The target is the bacillithiol system redox-active protein YtxJ from Ignavibacteriota.

Target sequence: MQENQINIAPIQNLQEESFRQLLVEPIVVLYKHSPSCGVSLFAQSEILQFALKHTEIPVYQVDVLRQRPLSTLIATETGIPHKSPQVILLREGKPLWNTSHFKIRATTLADVIAKV

Starting antibody Fv, numbered sequentially along each chain: VH: QVQLTESGPGLVAPSQSLSITCTVSGFSLDSSGVHWVRQPPGKGLEWLVVISRTGYALYNSALKSRLSISKDNSKSQVFLKMNSLQTDDTAMYYCARLHHEEYWGQGTTLTVSS VL: DIELTQSPATLSVTPGDSVSLSCRASQSVGNRLHWYQQKSHESPRLLIKYARTLESGIPSRFSGSGSGTDFTLSINSVETEDFGMYFCQQSQPAPLTFGGGTKLEIK

Modelled complex:
Amino acid sequence: MQENQINIAPIQNLQEESFRQLLVEPIVVLYKHSPSCGVSLFAQSEILQFALKHTEIPVYQVDVLRQRPLSTLIATETGIPHKSPQVILLREGKPLWNTSHFKIRATTLADVIAKV
Amino acid sequence: QVQLTESGPGLVAPSQSLSITCTVSGFSLDSSGVHWVRQPPGKGLEWLVVISRTGYALYNSALKSRLSISKDNSKSQVFLKMNSLQTDDTAMYYCARLHHEEYWGQGTTLTVSS
Amino acid sequence: DIELTQSPATLSVTPGDSVSLSCRASQSVGNRLHWYQQKSHESPRLLIKYARTLESGIPSRFSGSGSGTDFTLSINSVETEDFGMYFCQQSQPAPLTFGGGTKLEIK
């Protein structure tokens, strides 16, 4: 039992004050999550599968219910209309690809990442 | 081919200001941020600042009161200014594109001496 | 600010030896740990990004491992061109910080 050890989560929770640092990261996967939504639970499982297999790709999660100002900031700064659940691929802060709902798949993310 | 080239004054007296330019080619400043990093002689590397593709700047807080960064996308140039120079600001100054496809300039030496 | 502590400070080896260099972060940086080589009078050269990913053009004898706070750069069968300084660098959170370096030198 490792209850006293802190494990590094494959998905990092994004804080509002850290959002602008994403503007300078080479590649980021940004996932908007809505707790208690069945579609989001499915999407989160797919994002986790991706993150565990592609540990070199930074993955950030936003709780769209608890972090509404950050969720709004993401939409305005990227120009990608808000959806939940939603995944957005950023390159130096530029949105290259996004999808939402049941289209969020670990295999699709892997294919998209391989093309960048 | 991606290239970054620093140019600066070389020698500056204490209390004066540094102004150095990074000229880039092979990529657009609209598509990538540029970092400044310095290295005092015989010492390690210190990150100074990054300017993003959109012009947002993120400064090393220890130096923020003395630093400013700007760019001109049409000239492919990034400008670093540092005020109130002291002798311990003597270093090699690099501009770089980090961690995507990694590219560093060859650096420009700044000596701060009376 | 994140402190990165590299050990050993100096590592003396004969070409052909395999070596490991350590980098420890004062708090977790996830996988945002990168390894650089720097030879005298040259700009730093990225070897490993995001803890484990080999940068394009870097020989496969270089590899990285670790996550969180403990990271290792390994060089399998050191070659004469590998002598020089090695730095780790973390890229999240800001400010970006570098380790103090490990000098790899010929025995």
């Amino acid at each position: 039992m490792q209850e006293n050890q802190i494990n590094i989560a494959p998905i990092q929770n994004l804080q509002e004050e850290s959002f602008r640092q994403l503007l300078v990261e080479p590649i980021v996967v940004l996932y908007k999550h809505s707790p208690s939504c069945g579609v989001s639970l499915f999407a989160q499982s797919e994002i986790l599968q991706f993150a565990l297999k592609h540990t070199e790709i930074p993955v950030y999660q936003v709780d769209v219910l608890r972090q509404r100002p950050l969720s709004t900031l993401i939409a305005t700064e990227t120009g990608i209309p808000h959806k939940s659940p939603q995944v957005i691929l950023l390159r130096e802060g530029k949105p290259l690809w996004n999808t939402s709902h049941f289209k969020i798949r670990a295999t699709t993310l892997a294919d998209v990442i391989a093309k960048v | 081919q991606v290239q970054l080239t620093e140019s600066g004054p070389g020698l500056v007296a204490p209390s004066q200001s540094l102004s150095i330019t990074c000229t880039v080619s092979g990529f657009s400043l609209d598509s990538s941020g540029v970092h400044w990093v310095r290295q005092p002689p015989g010492k390690g590397l210190e990150w100074l600042v990054v300017i993003s593709r959109t012009g947002y700047a993120l400064y090393n807080s220890a130096l923020k009161s003395r630093l400013s960064i700007s760019k001109d996308n049409s000239k492919s140039q990034v400008f670093l200014k540092m005020n109130s120079l002291q002798t311990d600001d003597t270093a090699m100054y690099y501009c770089a594109r980090l961690h995507h496809e990694e590219y560093w300039g060859q650096g420009t030496t700044l000596t701060v001496s009376s | 600010d994140i402190e990165l502590t590299q050990s050993p400070a100096t590592l003396s080896v004969t070409p052909g030896d395999s070596v490991s260099l350590s980098c420890r972060a004062s708090q977790s940086v996830g996988n945002r740990l990168h390894w650089y080589q720097q030879k005298s009078h040259e700009s730093p050269r990225l070897l490993i990004k995001y803890a484990r990913t080999l940068e394009s053009g870097i020989p496969s004898r270089f590899s990285g491992s670790g996550s969180g706070t403990d990271f290792t750069l390994s060089i399998n069968s050191v070659e004469t061109e590998d002598f020089g300084m090695y730095f780790c660098q973390q890229s999240q959170p800001a400010p970006l910080t570098f380790g103090g370096g490990t000098k790899l030198e010929i025995k």

All structures and effects on binding here are computed, reflecting a prediction model's judgement of the interface rather than a measurement.

## Variant 1: CDR-H3 and CDR-L1

VH Leu98→Gly/VL Gly30→Asn leaves predicted affinity about where it was. VH Leu98 only grazes target Pro26, and the glycine only grazes target Glu92, so little contact is at stake. VL Asn30 replaces a faint touch on target Gln12 with a hydrogen bond to the backbone of target Ala9. The pair brings no net gain despite that bond, and the starting design remains the current lead.

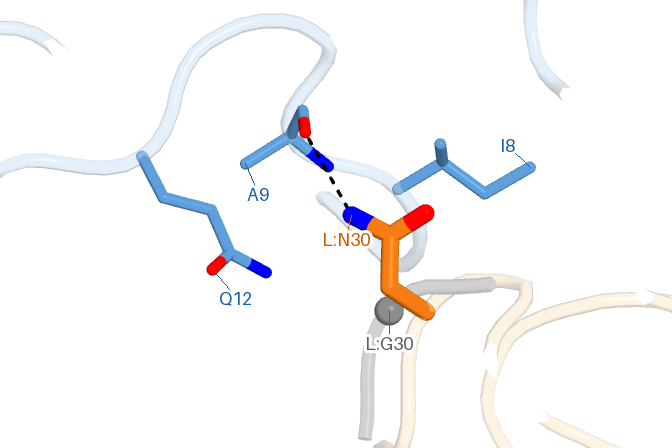
VL Gly30→Asn beside target Ile8, Ala9 and Gln12, with the old residue in gray, the new in orange and the target's in blue. Only one of the repeated predictions is pictured each time, with dashes for its possible hydrogen bonds; some don't hold up in repeat predictions, and the text doesn't count them.

## Variant 2: CDR-H2

VH Ser52→Tyr/VH Tyr56→Arg is predicted to impair binding severely. In the current lead, VH Ser52 lies just within reach of target Leu23 and Val24, while VH Tyr56 rests against target Arg20. The variant cannot be placed reliably, so any cause is an inference: a ring at 52 may crowd the helix, and an arginine at 56 would face another positive charge.

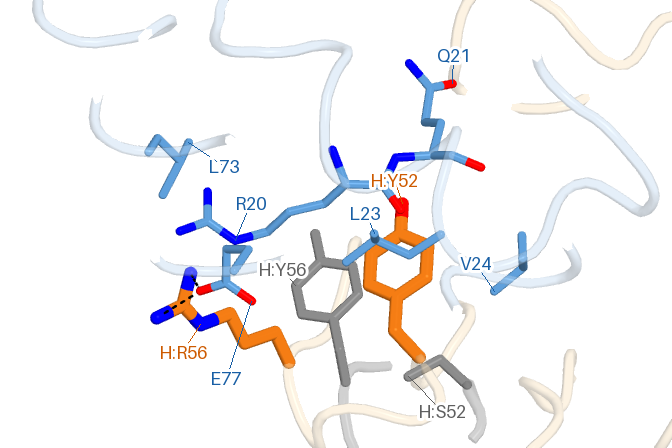
VH Ser52→Tyr/VH Tyr56→Arg near target Arg20, Gln21, Leu23 and Val24.

## Variant 3: CDR-H2 and CDR-L3

With VH Leu58→Ser/VL Ala94→Val, the modelled interface neither improves nor deteriorates appreciably. The Fv adopts a different pose. VH position 58 moves its packing from target Gln21 to Val24, and VL position 94 trades a backbone hydrogen bond to target Gln21 for packing against Glu25. One set of contacts seems to substitute for the other, and neither edit is kept.

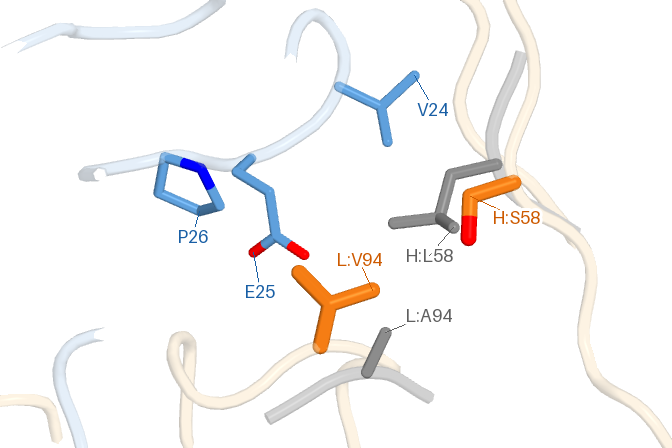
VH Leu58→Ser/VL Ala94→Val by target Val24, Glu25 and Pro26, with the old binder superposed on the new pose.

## Variant 4: CDR-H2 and CDR-L1

VH Arg53→Lys/VL Ser28→Asp makes predicted affinity fall sharply. VH Arg53 hydrogen-bonds to the backbone of target Glu92 and Gly93 and lies against Lys94, whereas VL Ser28 merely brushes target Ile8. Lysine keeps the charge but lacks the broad guanidinium group that can span neighbouring carbonyls. That is a plausible cause, though no dependable pose emerges and the aspartate may contribute.

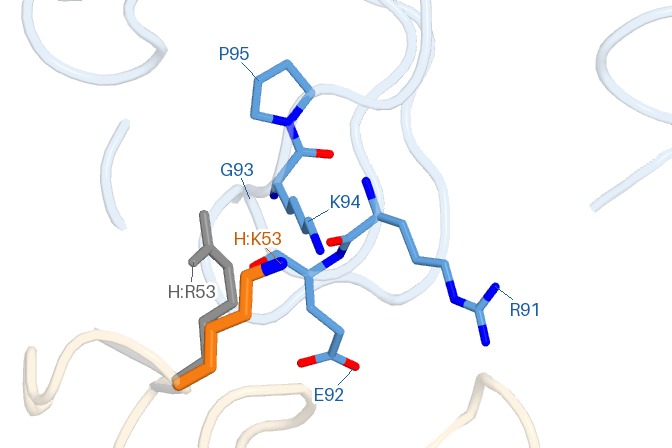
VH Arg53→Lys beside target Arg91 through Pro95, with the variant superposed on the earlier pose.

## Variant 5: CDR-H2 and CDR-L1

VH Ser52→Thr/VL Asn31→His underperforms the current lead in silico, and its docking is uncertain. Threonine adds a branching methyl close to target Leu23 and Val24. VL Asn31 hydrogen-bonds to the backbone of target Thr55, a geometry that the bulkier imidazole may not reproduce. Either change could be responsible.

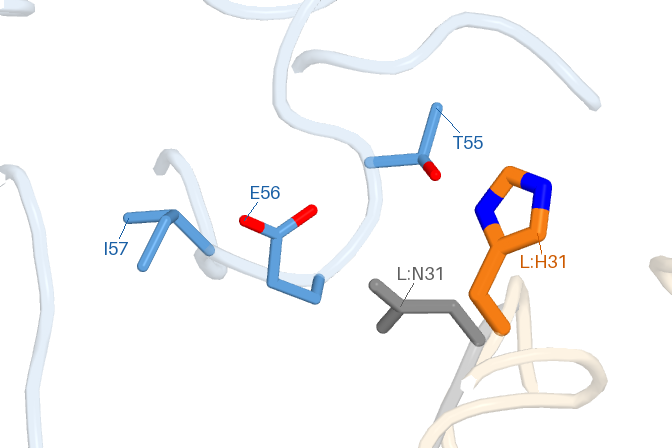
VL Asn31→His next to target Thr55, Glu56 and Ile57.

## Variant 6: CDR-L1 and CDR-L2

After VL Ser28→Ile/VL Thr53→Val, predicted binding is essentially unchanged. VL position 28 gives up its glancing contact with target Ile8 and finds no consistent partner. VL Val53 settles against target Glu56, which the threonine hardly reaches. Both positions look peripheral, and the current lead stands.

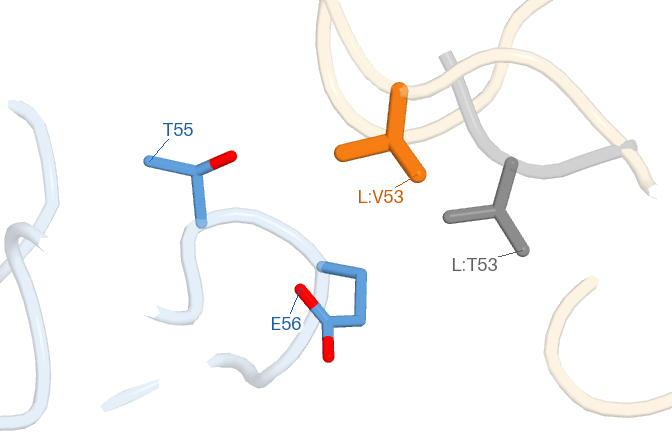
VL Thr53→Val alongside target Thr55 and Glu56.

## Variant 7: CDR-H2 and CDR-L1

VH Tyr56→Gly/VL Arg32→Ser is predicted to diminish binding greatly. Glycine removes the ring that lies on target Arg20. VL Arg32 hydrogen-bonds to target Gln12 and Tyr60 and leans on Pro58 and Tyr60, a reach that serine cannot match. With large side chains gone from both VH and VL, no convincing complex is modelled, and the two losses cannot be separated.

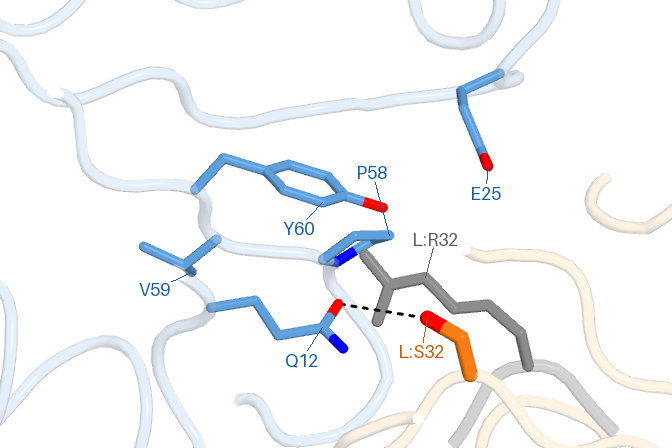
VL Arg32→Ser among target Gln12, Glu25, Pro58 and Tyr60.

## Variant 8: CDR-H3 and CDR-L1

With VH His100→Tyr/VL Arg32→Lys, the modelled interface deteriorates. VH His100 sits against target Pro26 and hydrogen-bonds to target Arg91; tyrosine would put its polar atom farther out. Lysine at VL 32 stays positive but may struggle to bridge target Gln12 and Tyr60. Both readings rest on the old contacts, since the new pose is unresolved.

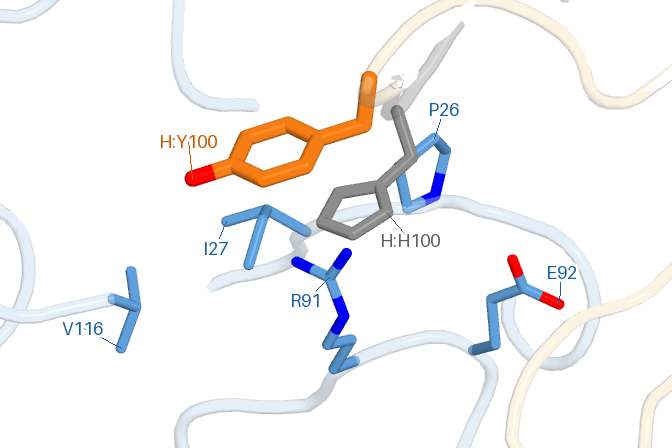
VH His100→Tyr near target Pro26, Ile27, Arg91 and Glu92.

## Variant 9: CDR-H1 and CDR-L1

VH Gly33→Trp/VL Asn31→Val underperforms badly in silico. The backbone of VH Gly33 hydrogen-bonds to target Glu92, and an indole may be too large for so close an approach. Valine at VL 31 also removes the amide suited to bonding with the backbone of target Thr55. There is no trustworthy pose to show which matters more.

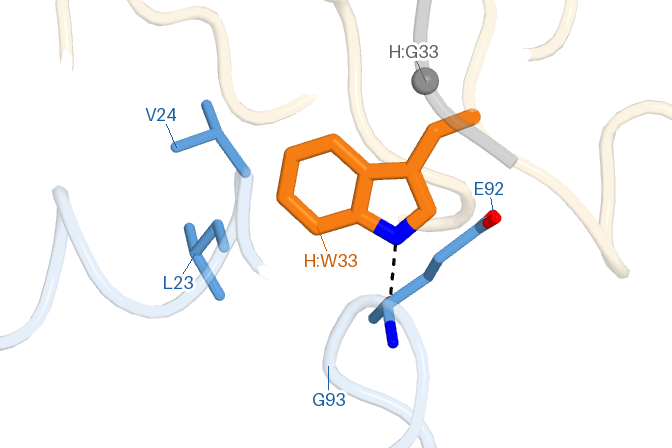
VH Gly33→Trp with target Leu23, Val24, Glu92 and Gly93.

## Variant 10: CDR-H2 and CDR-L2

For VH Val50→Ile/VL Arg52→Ser, predicted affinity falls. VH Val50 already makes hydrophobic contact with target Val24, so an extra carbon may overfill that spot. Serine is probably too short to keep the hydrogen bond from VL Arg52 to target Thr55. The variant's placement is too uncertain to confirm either idea.

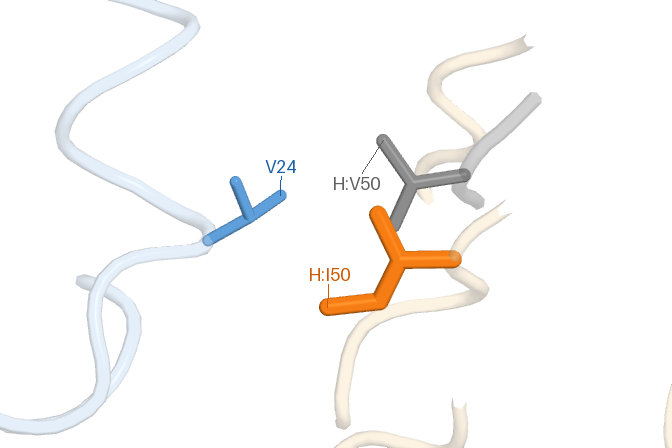
VH Val50→Ile opposite target Val24.

## Variant 11: CDR-H2 and CDR-L1

VH Ser52→Phe/VL Gly30→Leu is predicted to impair binding heavily, leaving no well-defined pose. Phenylalanine might seem a good partner for target Leu23 and Val24, yet tyrosine, threonine and now phenylalanine all accompany losses, suggesting limited room. Each comes with another edit, however, and here leucine replaces a flexible glycine near target Gln12.

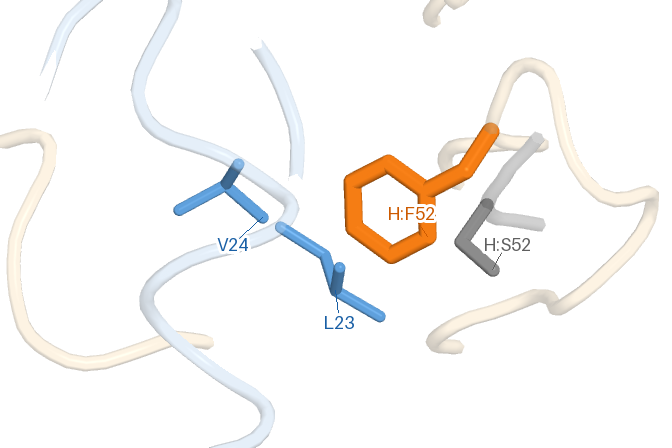
VH Ser52→Phe facing target Leu23 and Val24.

## Variant 12: CDR-H1 and CDR-L3

VH Ser32→Tyr/VL Ser91→Gln is predicted to boost binding. VH Tyr32 lies against target Glu92, which the serine scarcely reaches. VL position 91 exchanges a backbone hydrogen bond to target Gln21 for packing against target Pro26. Both longer side chains offer contact surface while keeping polar tips, which may suit these partly charged loops.

The pose also shifts. VH Ser52 and VH Tyr56 close onto target Val24, VL Asn31 gains a hydrogen bond to target Thr55, and VL Arg32 loses its bond to target Tyr60. The benefit could come from either edit or from the reseating, and both edits carry forward in the current lead.

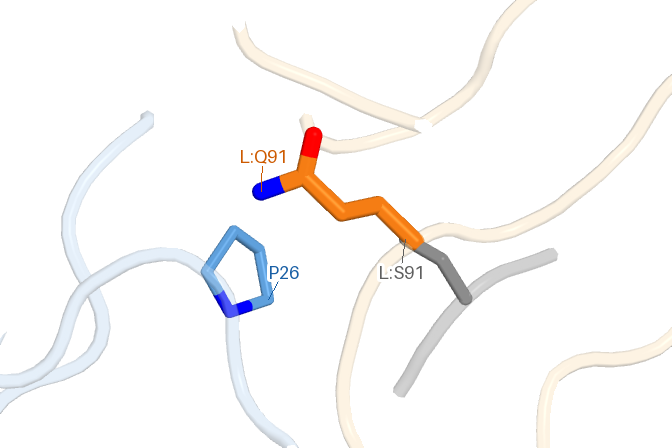
VL Ser91→Gln at target Pro26, with the old binder superposed on the new pose.

## Variant 13: CDR-H2

With VH Ser52→Thr/VH Tyr56→Leu, the modelled interface deteriorates drastically. In the current lead, both VH residues press on target Val24, and the tyrosine also covers target Arg20. Threonine may again be too bulky, while leucine lacks the flat aromatic face that suits an arginine. The new contacts cannot be assigned with confidence.

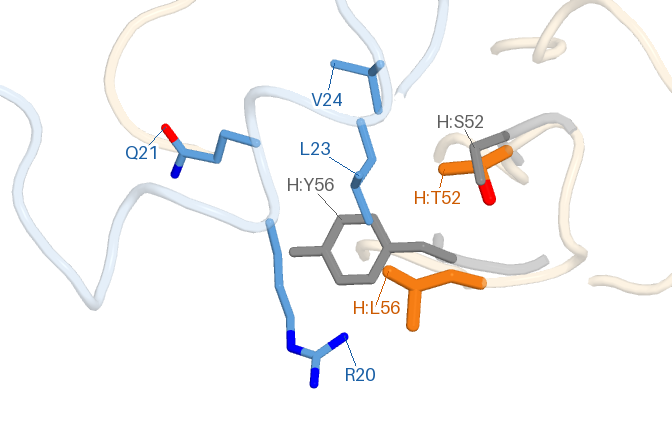
VH Ser52→Thr/VH Tyr56→Leu along target Arg20, Gln21, Leu23 and Val24.

## Variant 14: CDR-H1 and CDR-L1

VH Tyr32→Asp/VL Arg32→Glu brings a steep fall in predicted affinity. VH Tyr32 rests on target Glu92, and VL Arg32, in the shifted pose, bonds to the backbone of target Thr55 while lying along Glu56 and Pro58. Each edit therefore puts a carboxylate near a target glutamate. Repulsion and lost packing are likely causes, although the variant yields no credible pose.

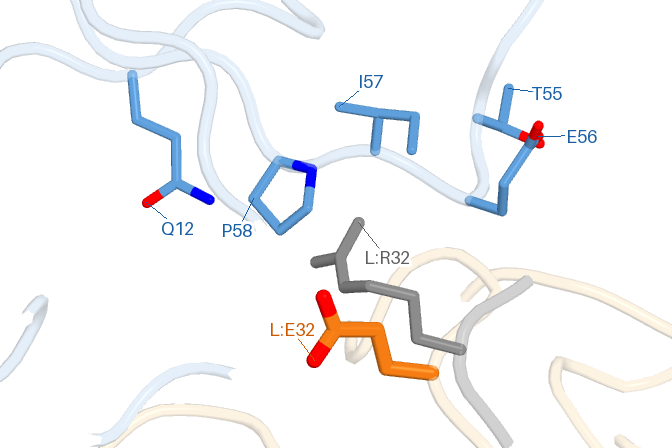
VL Arg32→Glu near target Thr55, Glu56 and Pro58, with the variant superposed on the earlier pose.

## Variant 15: CDR-H1 and CDR-H2

VH Gly33→Val/VH Thr54→Ser outperforms the current lead in silico. VH Val33 keeps the backbone hydrogen bond to target Glu92 and adds packing against it, so a compact side chain seems to fit where tryptophan may not. VH Ser54 lightly contacts target Leu23 and Glu77, whereas the threonine has no regular partner.

In exchange, VH Tyr32 stops packing against target Glu92, VH Ser52 leaves target Val24, and VH Arg53 loses its bond to the target Glu92 backbone. Valine makes the more visible gain, but neither edit is tested alone. Both join the current lead.

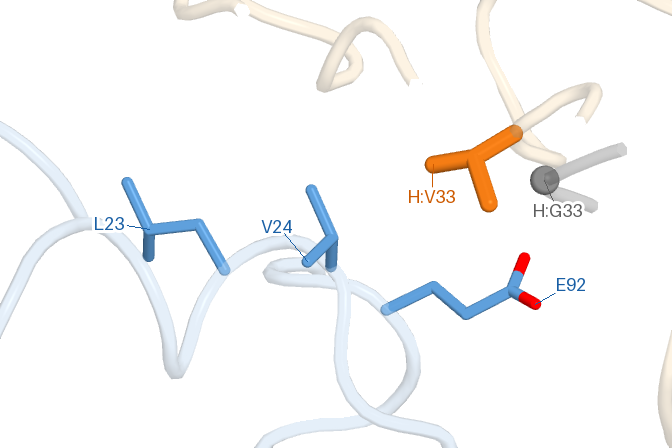
VH Gly33→Val beside target Leu23, Val24 and Glu92.

## Variant 16: CDR-L3

VL Gln92→Leu/VL Ala94→Leu is predicted to diminish binding. VL Gln92 nestles against target Glu25, Pro26 and Pro58 and hydrogen-bonds to the backbone of Ile27. Leucine picks up target Gln21 but loses that bond and the Pro26 contact. VL position 94 transfers its packing and backbone bond from target Glu25 to Gln21.

Elsewhere, VH Val33 and VH Leu58 gain contact with target Val24 and VL Gln91 bonds to target Glu25, while VL Arg32 comes off target Glu56. The gains apparently fail to repay the losses, perhaps chiefly the Ile27 bond, and the edits are dropped.

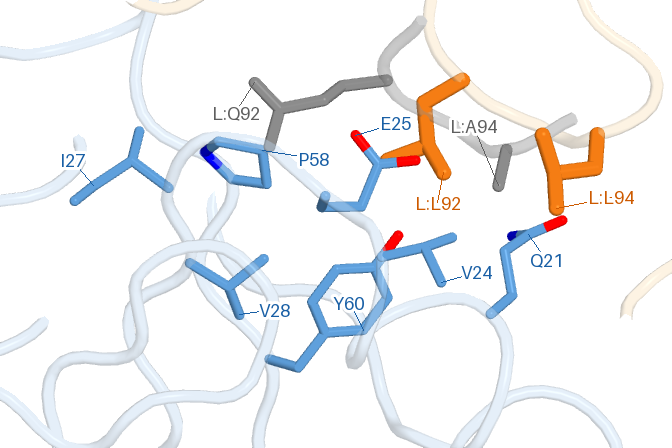
VL Gln92→Leu/VL Ala94→Leu among target Gln21, Glu25, Ile27 and Pro58.

## The resulting design

The best design overall is variant 15, carrying VH Ser32→Tyr/VH Gly33→Val/VH Thr54→Ser/VL Ser91→Gln. It far outperforms the start in silico, though its interface is predicted with only moderate confidence.

Final sequence: VH: QVQLTESGPGLVAPSQSLSITCTVSGFSLDSYVVHWVRQPPGKGLEWLVVISRSGYALYNSALKSRLSISKDNSKSQVFLKMNSLQTDDTAMYYCARLHHEEYWGQGTTLTVSS VL: DIELTQSPATLSVTPGDSVSLSCRASQSVGNRLHWYQQKSHESPRLLIKYARTLESGIPSRFSGSGSGTDFTLSINSVETEDFGMYFCQQQQPAPLTFGGGTKLEIK

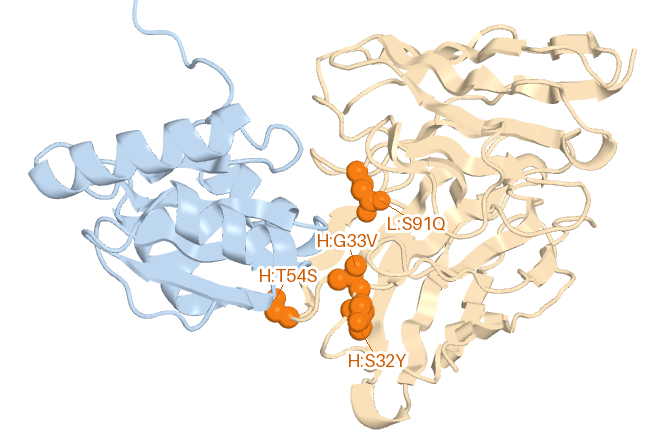
The whole final complex, with the target in pale blue, the binder in pale orange and side chains that differ from the start as orange spheres.

## What this target wants

The predictions favor a binder spanning the target's Arg20–Val24 helix, the following Glu25–Ile27 stretch, and the loops around Glu56 and Glu92. Because every edit comes paired, preferences at single positions remain inferences.

On the helix, they favor valine at VH 50, a small serine at VH 52 and an aromatic ring at VH 56. Around target Glu92, they favor compact valine at VH 33, arginine at VH 53 to reach the Gly93 backbone, and histidine at VH 100 against Arg91. Tyrosine at VH 32 and serine at VH 54 accompany predicted gains but end up with little direct contact. Across target Glu25–Ile27, glutamines at VL 91 and 92 supply packing and a bond to the target backbone, helped by VL Ala94 and VH His99. Against target Glu56, the favored residues are VL Asn31, VL Tyr50 and the long, positive VL Arg32.

The predictions argue against acids facing target Glu56 or Glu92, enlarging VH 52, a very large ring at VH 33, and removing the ring at VH 56. They also disfavor lysine in place of VH Arg53 or VL Arg32, and hydrophobic replacements for amides that bond to the target's backbone.